Biochemist: The target is Endonuclease III from Enterobacterales: MNKVIKIYEILKDTQPTYEETEHDWMRNGLSSTPFKHLVSCALSTVTTTARTVKACNALYAEVKNFDDIRKLSDERLIELIKPVAHYNRKARTLKKMCDIIVDDYDNRIPDTKEELLRLPGIGQKCANLMLNYKYEKPVIAVDTHIHRVINRLGIVRASTHEKSAEQLNDITPEEYKKHAHEWLIAVGMNICKPRKPHCSECPVSAYCDYYRQRAA

The starting design is a 69-residue minibinder: MDLDQLLQKSVQLWLEARRRGMSKKEIARQLFRYLKEAFEELDYDLSDEEIREYIEFVREEAEERRRRQ

Predicted starting complex, target first:
Amino acid sequence: MNKVIKIYEILKDTQPTYEETEHDWMRNGLSSTPFKHLVSCALSTVTTTARTVKACNALYAEVKNFDDIRKLSDERLIELIKPVAHYNRKARTLKKMCDIIVDDYDNRIPDTKEELLRLPGIGQKCANLMLNYKYEKPVIAVDTHIHRVINRLGIVRASTHEKSAEQLNDITPEEYKKHAHEWLIAVGMNICKPRKPHCSECPVSAYCDYYRQRAA
Amino acid sequence: MDLDQLLQKSVQLWLEARRRGMSKKEIARQLFRYLKEAFEELDYDLSDEEIREYIEFVREEAEERRRRQ
Repeated sequence: MNKVIKIYEILKDTQPTYEETEHDWMRNGLSSTPFKHLVSCALSTVTTTARTVKACNALYAEVKNFDDIRKLSDERLIELIKPVAHYNRKARTLKKMCDIIVDDYDNRIPDTKEELLRLPGIGQKCANLMLNYKYEKPVIAVDTHIHRVINRLGIVRASTHEKSAEQLNDITPEEYKKHAHEWLIAVGMNICKPRKPHCSECPVSAYCDYYRQRAA
Repeated sequence: MDLDQLLQKSVQLWLEARRRGMSKKEIARQLFRYLKEAFEELDYDLSDEEIREYIEFVREEAEERRRRQ
């Protein structure tokens, strides 16, 4: 069958995983509700998981919903999320996001890609994660690890995460989309590293353009 | 390099430069060049303003660590 199907069938059979750690903010209780998932994801950009966890734990000790965030003073919100990079910008965008959800969406998080992308602080990755993990819609979120893996494999050809996500979602059959993020990110984190990838351990190396080009 | 390693290296560079007597402005200029290249390597497309905000974050983290030691 085609290369994409062969890769996904191998991943389905091998079930690559990565060790659960406190570094995965989705596993630290920070995504237990749609509210927490959305806010945690918005705070997680361009910063470490450990810093996201620290900021979110402080924030969620004082807030339980979007209205609670609106009631915080700007100064208090900034203090609570100060562990994350860009915290001043994130505080402003989070306030605007909460205003829109409360005022324009009647305190309901929108469940379409288009509407989620209109929320301040919500980009392609966060929208796709929200759809896939909270609404069980068949979309694949693409991060730096997945971007690297799928371009090296040669199943997409894209210079940005956004274009990679568009191409990957277009070519991936629906049956794999629920699991693709987990399988691909595990390959990227444990095997297909930025420097000196461990191609001899890669379950899909037989179908990898990067590996075959180096073997030639 | 990942984001955690980048932050730790940036903080280390800040602290070392301060110990050598460099001004905050001089350190920020050197870190800007370093971080612009590093974020591009990591596939983050940050504006110059976002990089400068990140440098301020690095400075704050470095000063906090210095106070705690």

Where does it sit?

Structural biologist: All structures and binding outcomes here are computed, not measured. The binder's three helices meet a site made largely of loops. Binder residues L3, F39, Y44 and L46 gather around target V46. Helix 3 runs along target P83 to Y87, with the target arginines R51 and R89 nearby, while the end of helix 2 and the following loop approach target T144 and H161.

Biochemist: Each step alters the template, meaning the best design so far. What does F to V at position 39 do?

Structural biologist: F39, in helix 2, rests against target V46. The variant is predicted to bind more weakly, so F39 stays. It has no reliable modelled pose, but valine may be too short to fill the phenylalanine's place in that hydrophobic cluster.

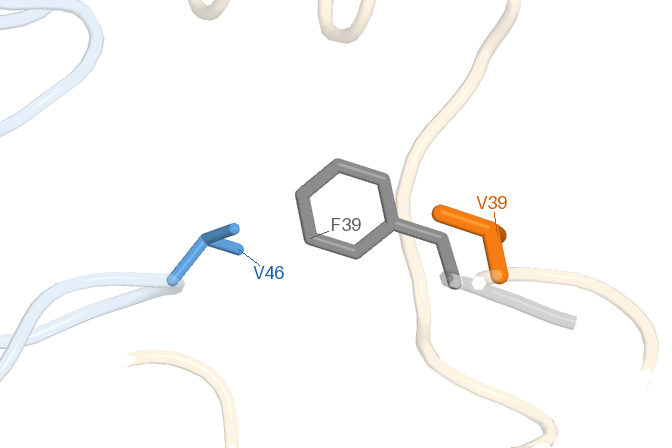
F to V at position 39, overlaid on the template's pose, with the old side chain gray, the new one orange and target V46 blue. Each close-up shows one of several predicted models, with close polar atoms joined by dashes; the discussion ignores those that don't recur across predictions.

Biochemist: And E to M at position 50?

Structural biologist: E50, in helix 3, makes a backbone hydrogen bond to target H86. The predicted effect is strongly positive, and this becomes the template. Methionine keeps the bond and also packs against target H86 and R89, so its flexible, nonpolar chain probably buries surface that glutamate leaves open.

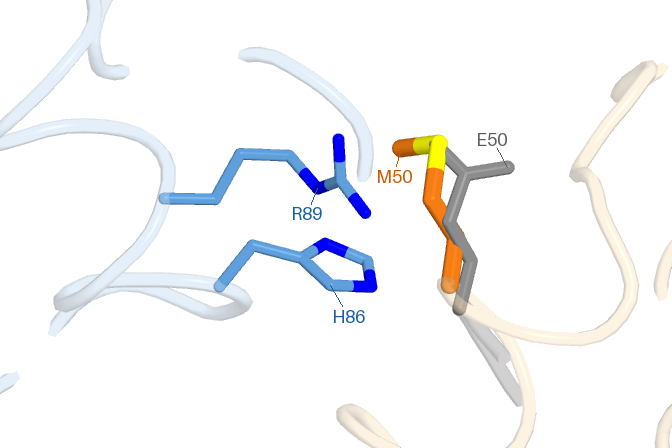
E to M at position 50, beside target H86 and R89.

Biochemist: What about F to W at position 57?

Structural biologist: F57, in helix 3, nestles among target R51, P83, V84, A85 and Y87. Weaker binding is predicted, and the template keeps F57. Tryptophan touches the same residues and adds a hydrogen bond to the backbone of target V84, so the contacts don't explain the loss. Perhaps the larger ring fits less comfortably.

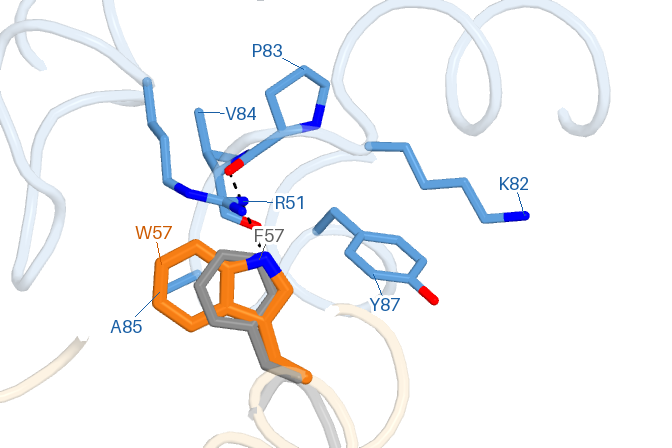
F to W at position 57, overlaid on the variant's pose, among target R51, P83, V84, A85 and Y87.

Biochemist: How does E to Y at position 53 fare?

Structural biologist: E53, also in helix 3, lies against target H86 and forms a salt bridge with target R89. The predicted effect is strongly negative. The variant can't be placed with confidence, though losing the charge that pairs with the arginine is a likely cause.

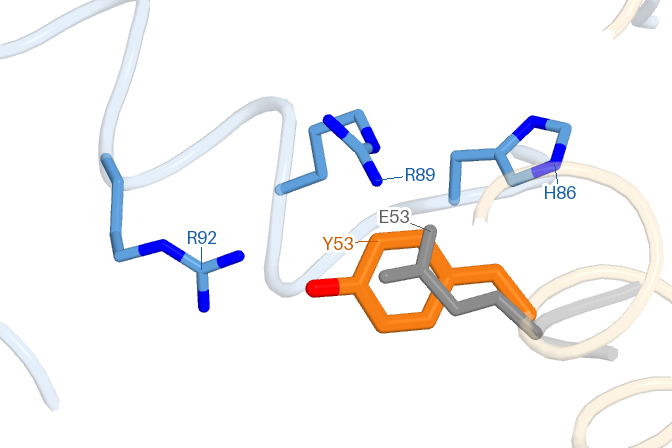
E to Y at position 53, overlaid on the template's pose, near target H86, R89 and R92.

Biochemist: And E to I at position 61?

Structural biologist: E61, further along that helix, forms a salt bridge with target R51. Predicted binding is essentially unchanged, so the template stands. Isoleucine leans on R51 instead, while binder D4 gains contact with target T48 and binder E60 loses its packing against target Y87. These gains and losses may cancel.

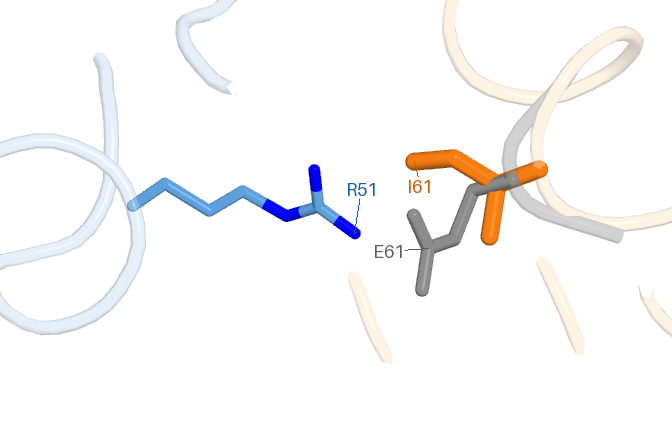
E to I at position 61, overlaid on the variant's pose, beside target R51.

Biochemist: What happens with D to G at position 43?

Structural biologist: D43 sits in the loop after helix 2 and has no consistent target contact in this template. The variant is predicted to bind much more tightly, so G43 joins M50 in the template. Its backbone hydrogen-bonds to that of target H161. Binder L42 gains a backbone hydrogen bond to H161 too, and binder Y44 and D45 settle against target H161 and T160, respectively. Glycine's small size and conformational freedom probably let the whole loop draw closer.

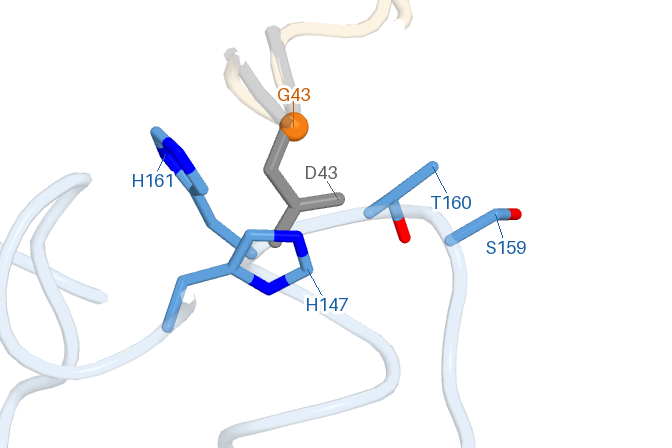
D to G at position 43, overlaid on the variant's pose, with target H147, S159, T160 and H161.

Biochemist: What about L to F at position 3?

Structural biologist: L3, in helix 1, touches target V46 and T47. Much weaker binding is predicted. Phenylalanine also reaches target T48, and binder L42 packs against target T144, but binder D45 leaves target T160. The ring may nudge the binder out of its preferred seating.

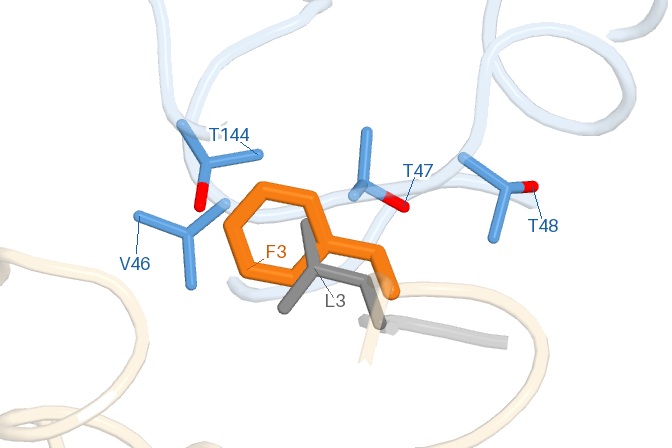
L to F at position 3, with target V46, T47, T48 and T144.

Biochemist: And Q to E at position 5?

Structural biologist: Q5, in helix 1, makes no lasting contact with the target. The predicted effect is neutral, and Q5 stays. Glutamate finds no steady partner either, which probably explains why the added charge matters little.

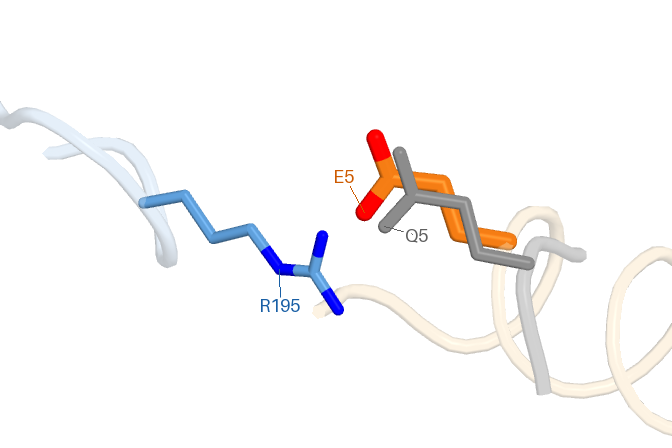
Q to E at position 5, with target R195.

Biochemist: What does E to A at position 53 do?

Structural biologist: This removes the glutamate that touches target H86 and pairs with target R89. The variant is predicted to bind far more weakly. Alanine only grazes H86 and cannot form the salt bridge, suggesting that tyrosine's earlier problem goes beyond bulk.

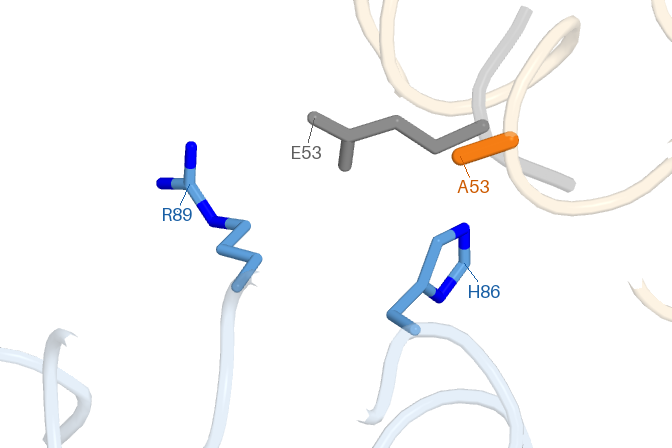
E to A at position 53, beside target H86 and R89.

Biochemist: And M to A at position 50?

Structural biologist: M50 packs against target H86 and R89, with a backbone hydrogen bond to H86. This step has a large negative predicted effect. Alanine retains only the hydrogen bond, as glutamate does, supporting the idea that methionine's advantage comes from packing.

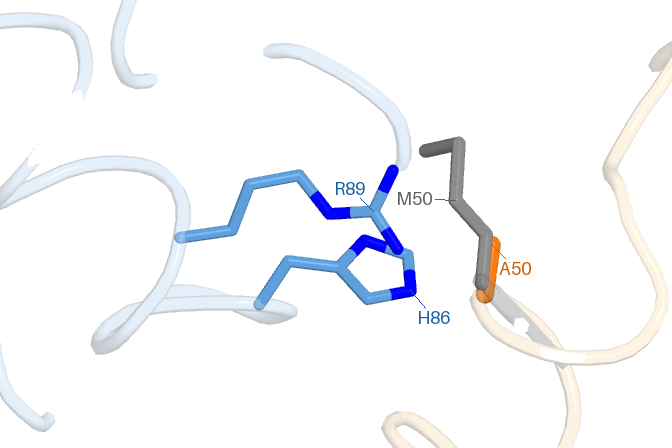
M to A at position 50, beside target H86 and R89.

Biochemist: How about L to K at position 42?

Structural biologist: L42 ends helix 2 and makes backbone hydrogen bonds to target T144 and H161. Binding is predicted to be much weaker. Both bonds survive, so the contacts offer no explanation. A charge may be costly in a partly buried spot.

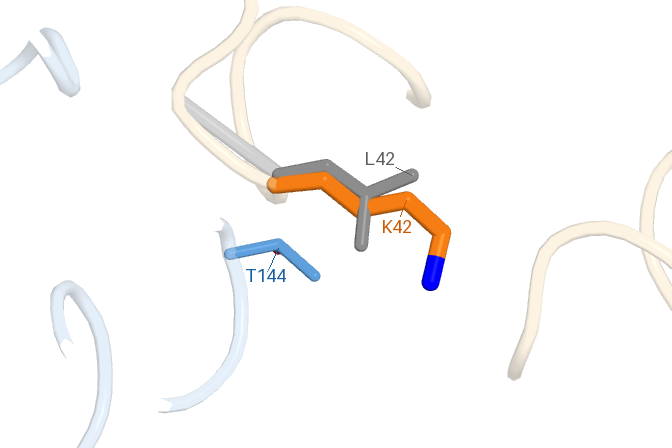
L to K at position 42, near target T144.

Biochemist: What follows from Y to R at position 54?

Structural biologist: Y54, in helix 3, lies against target A85 and H86. The predicted effect is sharply negative. Arginine touches H86 and hydrogen-bonds to it and to the backbone of target V46, but loses A85. Binder E53 trades packing on H86 for a hydrogen bond, binder M50 loses its bond to H86, and binder L7 leaves target R51. The new polar bonds apparently cannot replace the ring's fit.

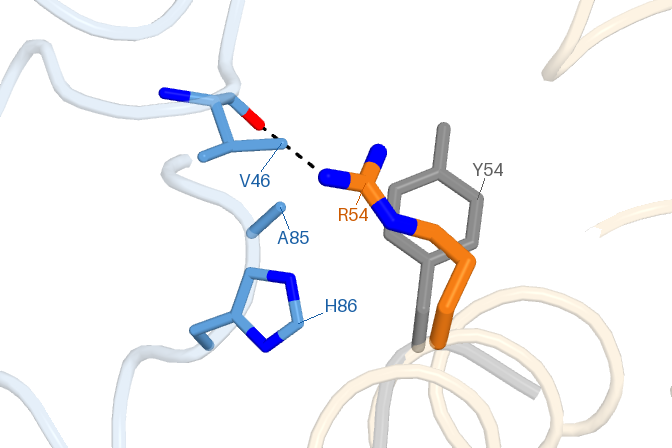
Y to R at position 54, with target V46, A85 and H86.

Biochemist: And L to W at position 3?

Structural biologist: The template still has L3 against target V46 and T47. With tryptophan, it is predicted to bind more weakly. The contacts shift as with phenylalanine, and binder L42 also loses its hydrogen bond to target H161. Aromatic shapes seem ill-suited here, though neither size nor contacts explain why tryptophan costs less.

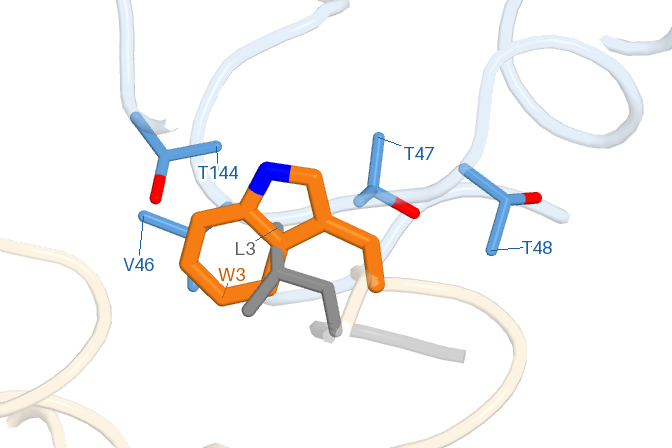
L to W at position 3, with target V46, T47, T48 and T144.

Biochemist: What about E to K at position 53?

Structural biologist: E53 still rests on target H86 and pairs with target R89. Far weaker binding is predicted, and no trustworthy pose emerges. Lysine would plausibly repel the arginine, and all three substitutions here remove the negative charge.

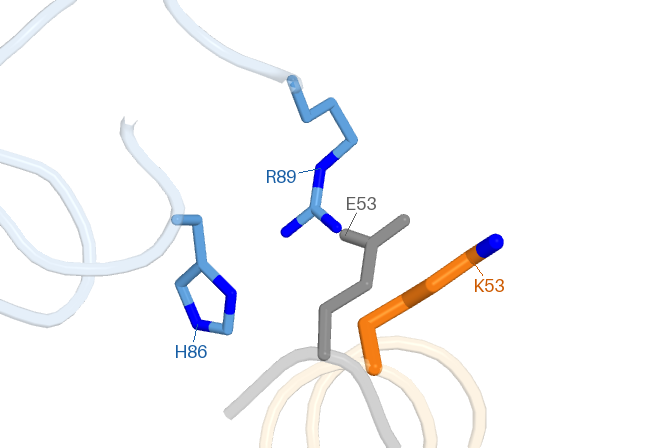
E to K at position 53, overlaid on the template's pose, near target H86 and R89.

Biochemist: And L to N at position 42?

Structural biologist: L42 has those backbone hydrogen bonds to target T144 and H161. The predicted effect is strongly negative. Asparagine preserves both, as lysine does, so leucine's hydrophobic side chain probably matters, perhaps by steadying the end of the helix.

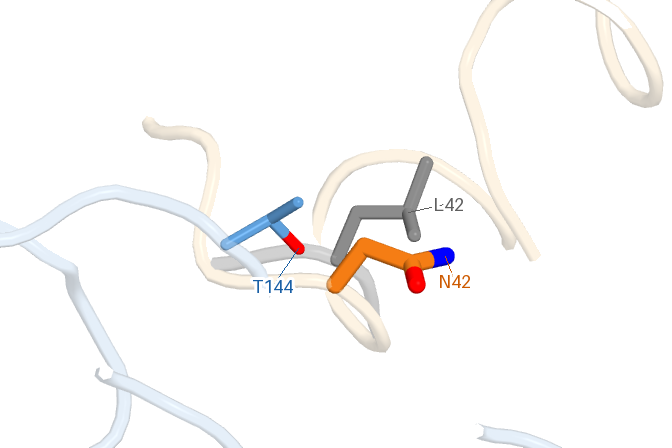
L to N at position 42, near target T144.

Biochemist: Which design comes out best?

Structural biologist: The one combining E to M at position 50 with D to G at position 43. Its interface is modelled with confidence, and it is predicted to bind much more tightly than the start: MDLDQLLQKSVQLWLEARRRGMSKKEIARQLFRYLKEAFEELGYDLSDEMIREYIEFVREEAEERRRRQ

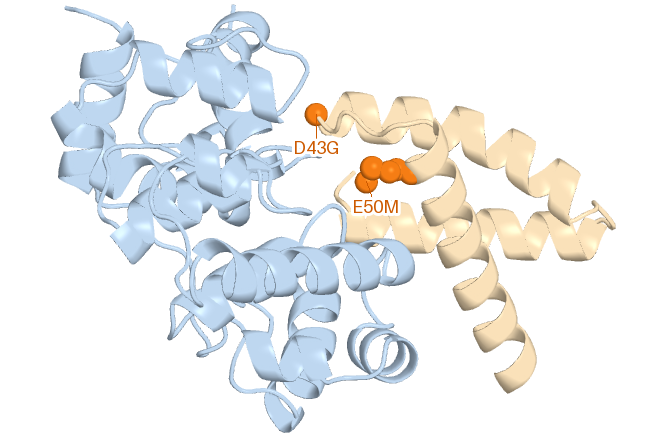
The final complex, with the target pale blue, the binder pale orange and the substitutions at positions 50 and 43 as orange spheres.

Biochemist: So what does this target want from a binder?

Structural biologist: The predictions favor a helix that covers target H86 and its neighbors, with a long nonpolar side chain at binder position 50, glutamate at 53 to pair with target R89, tyrosine at 54 and phenylalanine at 57. Around target V46, they favor binder L3 and F39. Near target T144 and H161, they favor leucine at binder position 42 and glycine at 43, where the two backbones meet. Binder positions 5 and 61 tolerate the one substitution each receives.

They disfavor aromatic rings at binder position 3, valine at 39, polar side chains at 42, alanine at 50, loss of the acid at 53, arginine at 54 and tryptophan at 57, even where the substitution adds a contact or a hydrogen bond.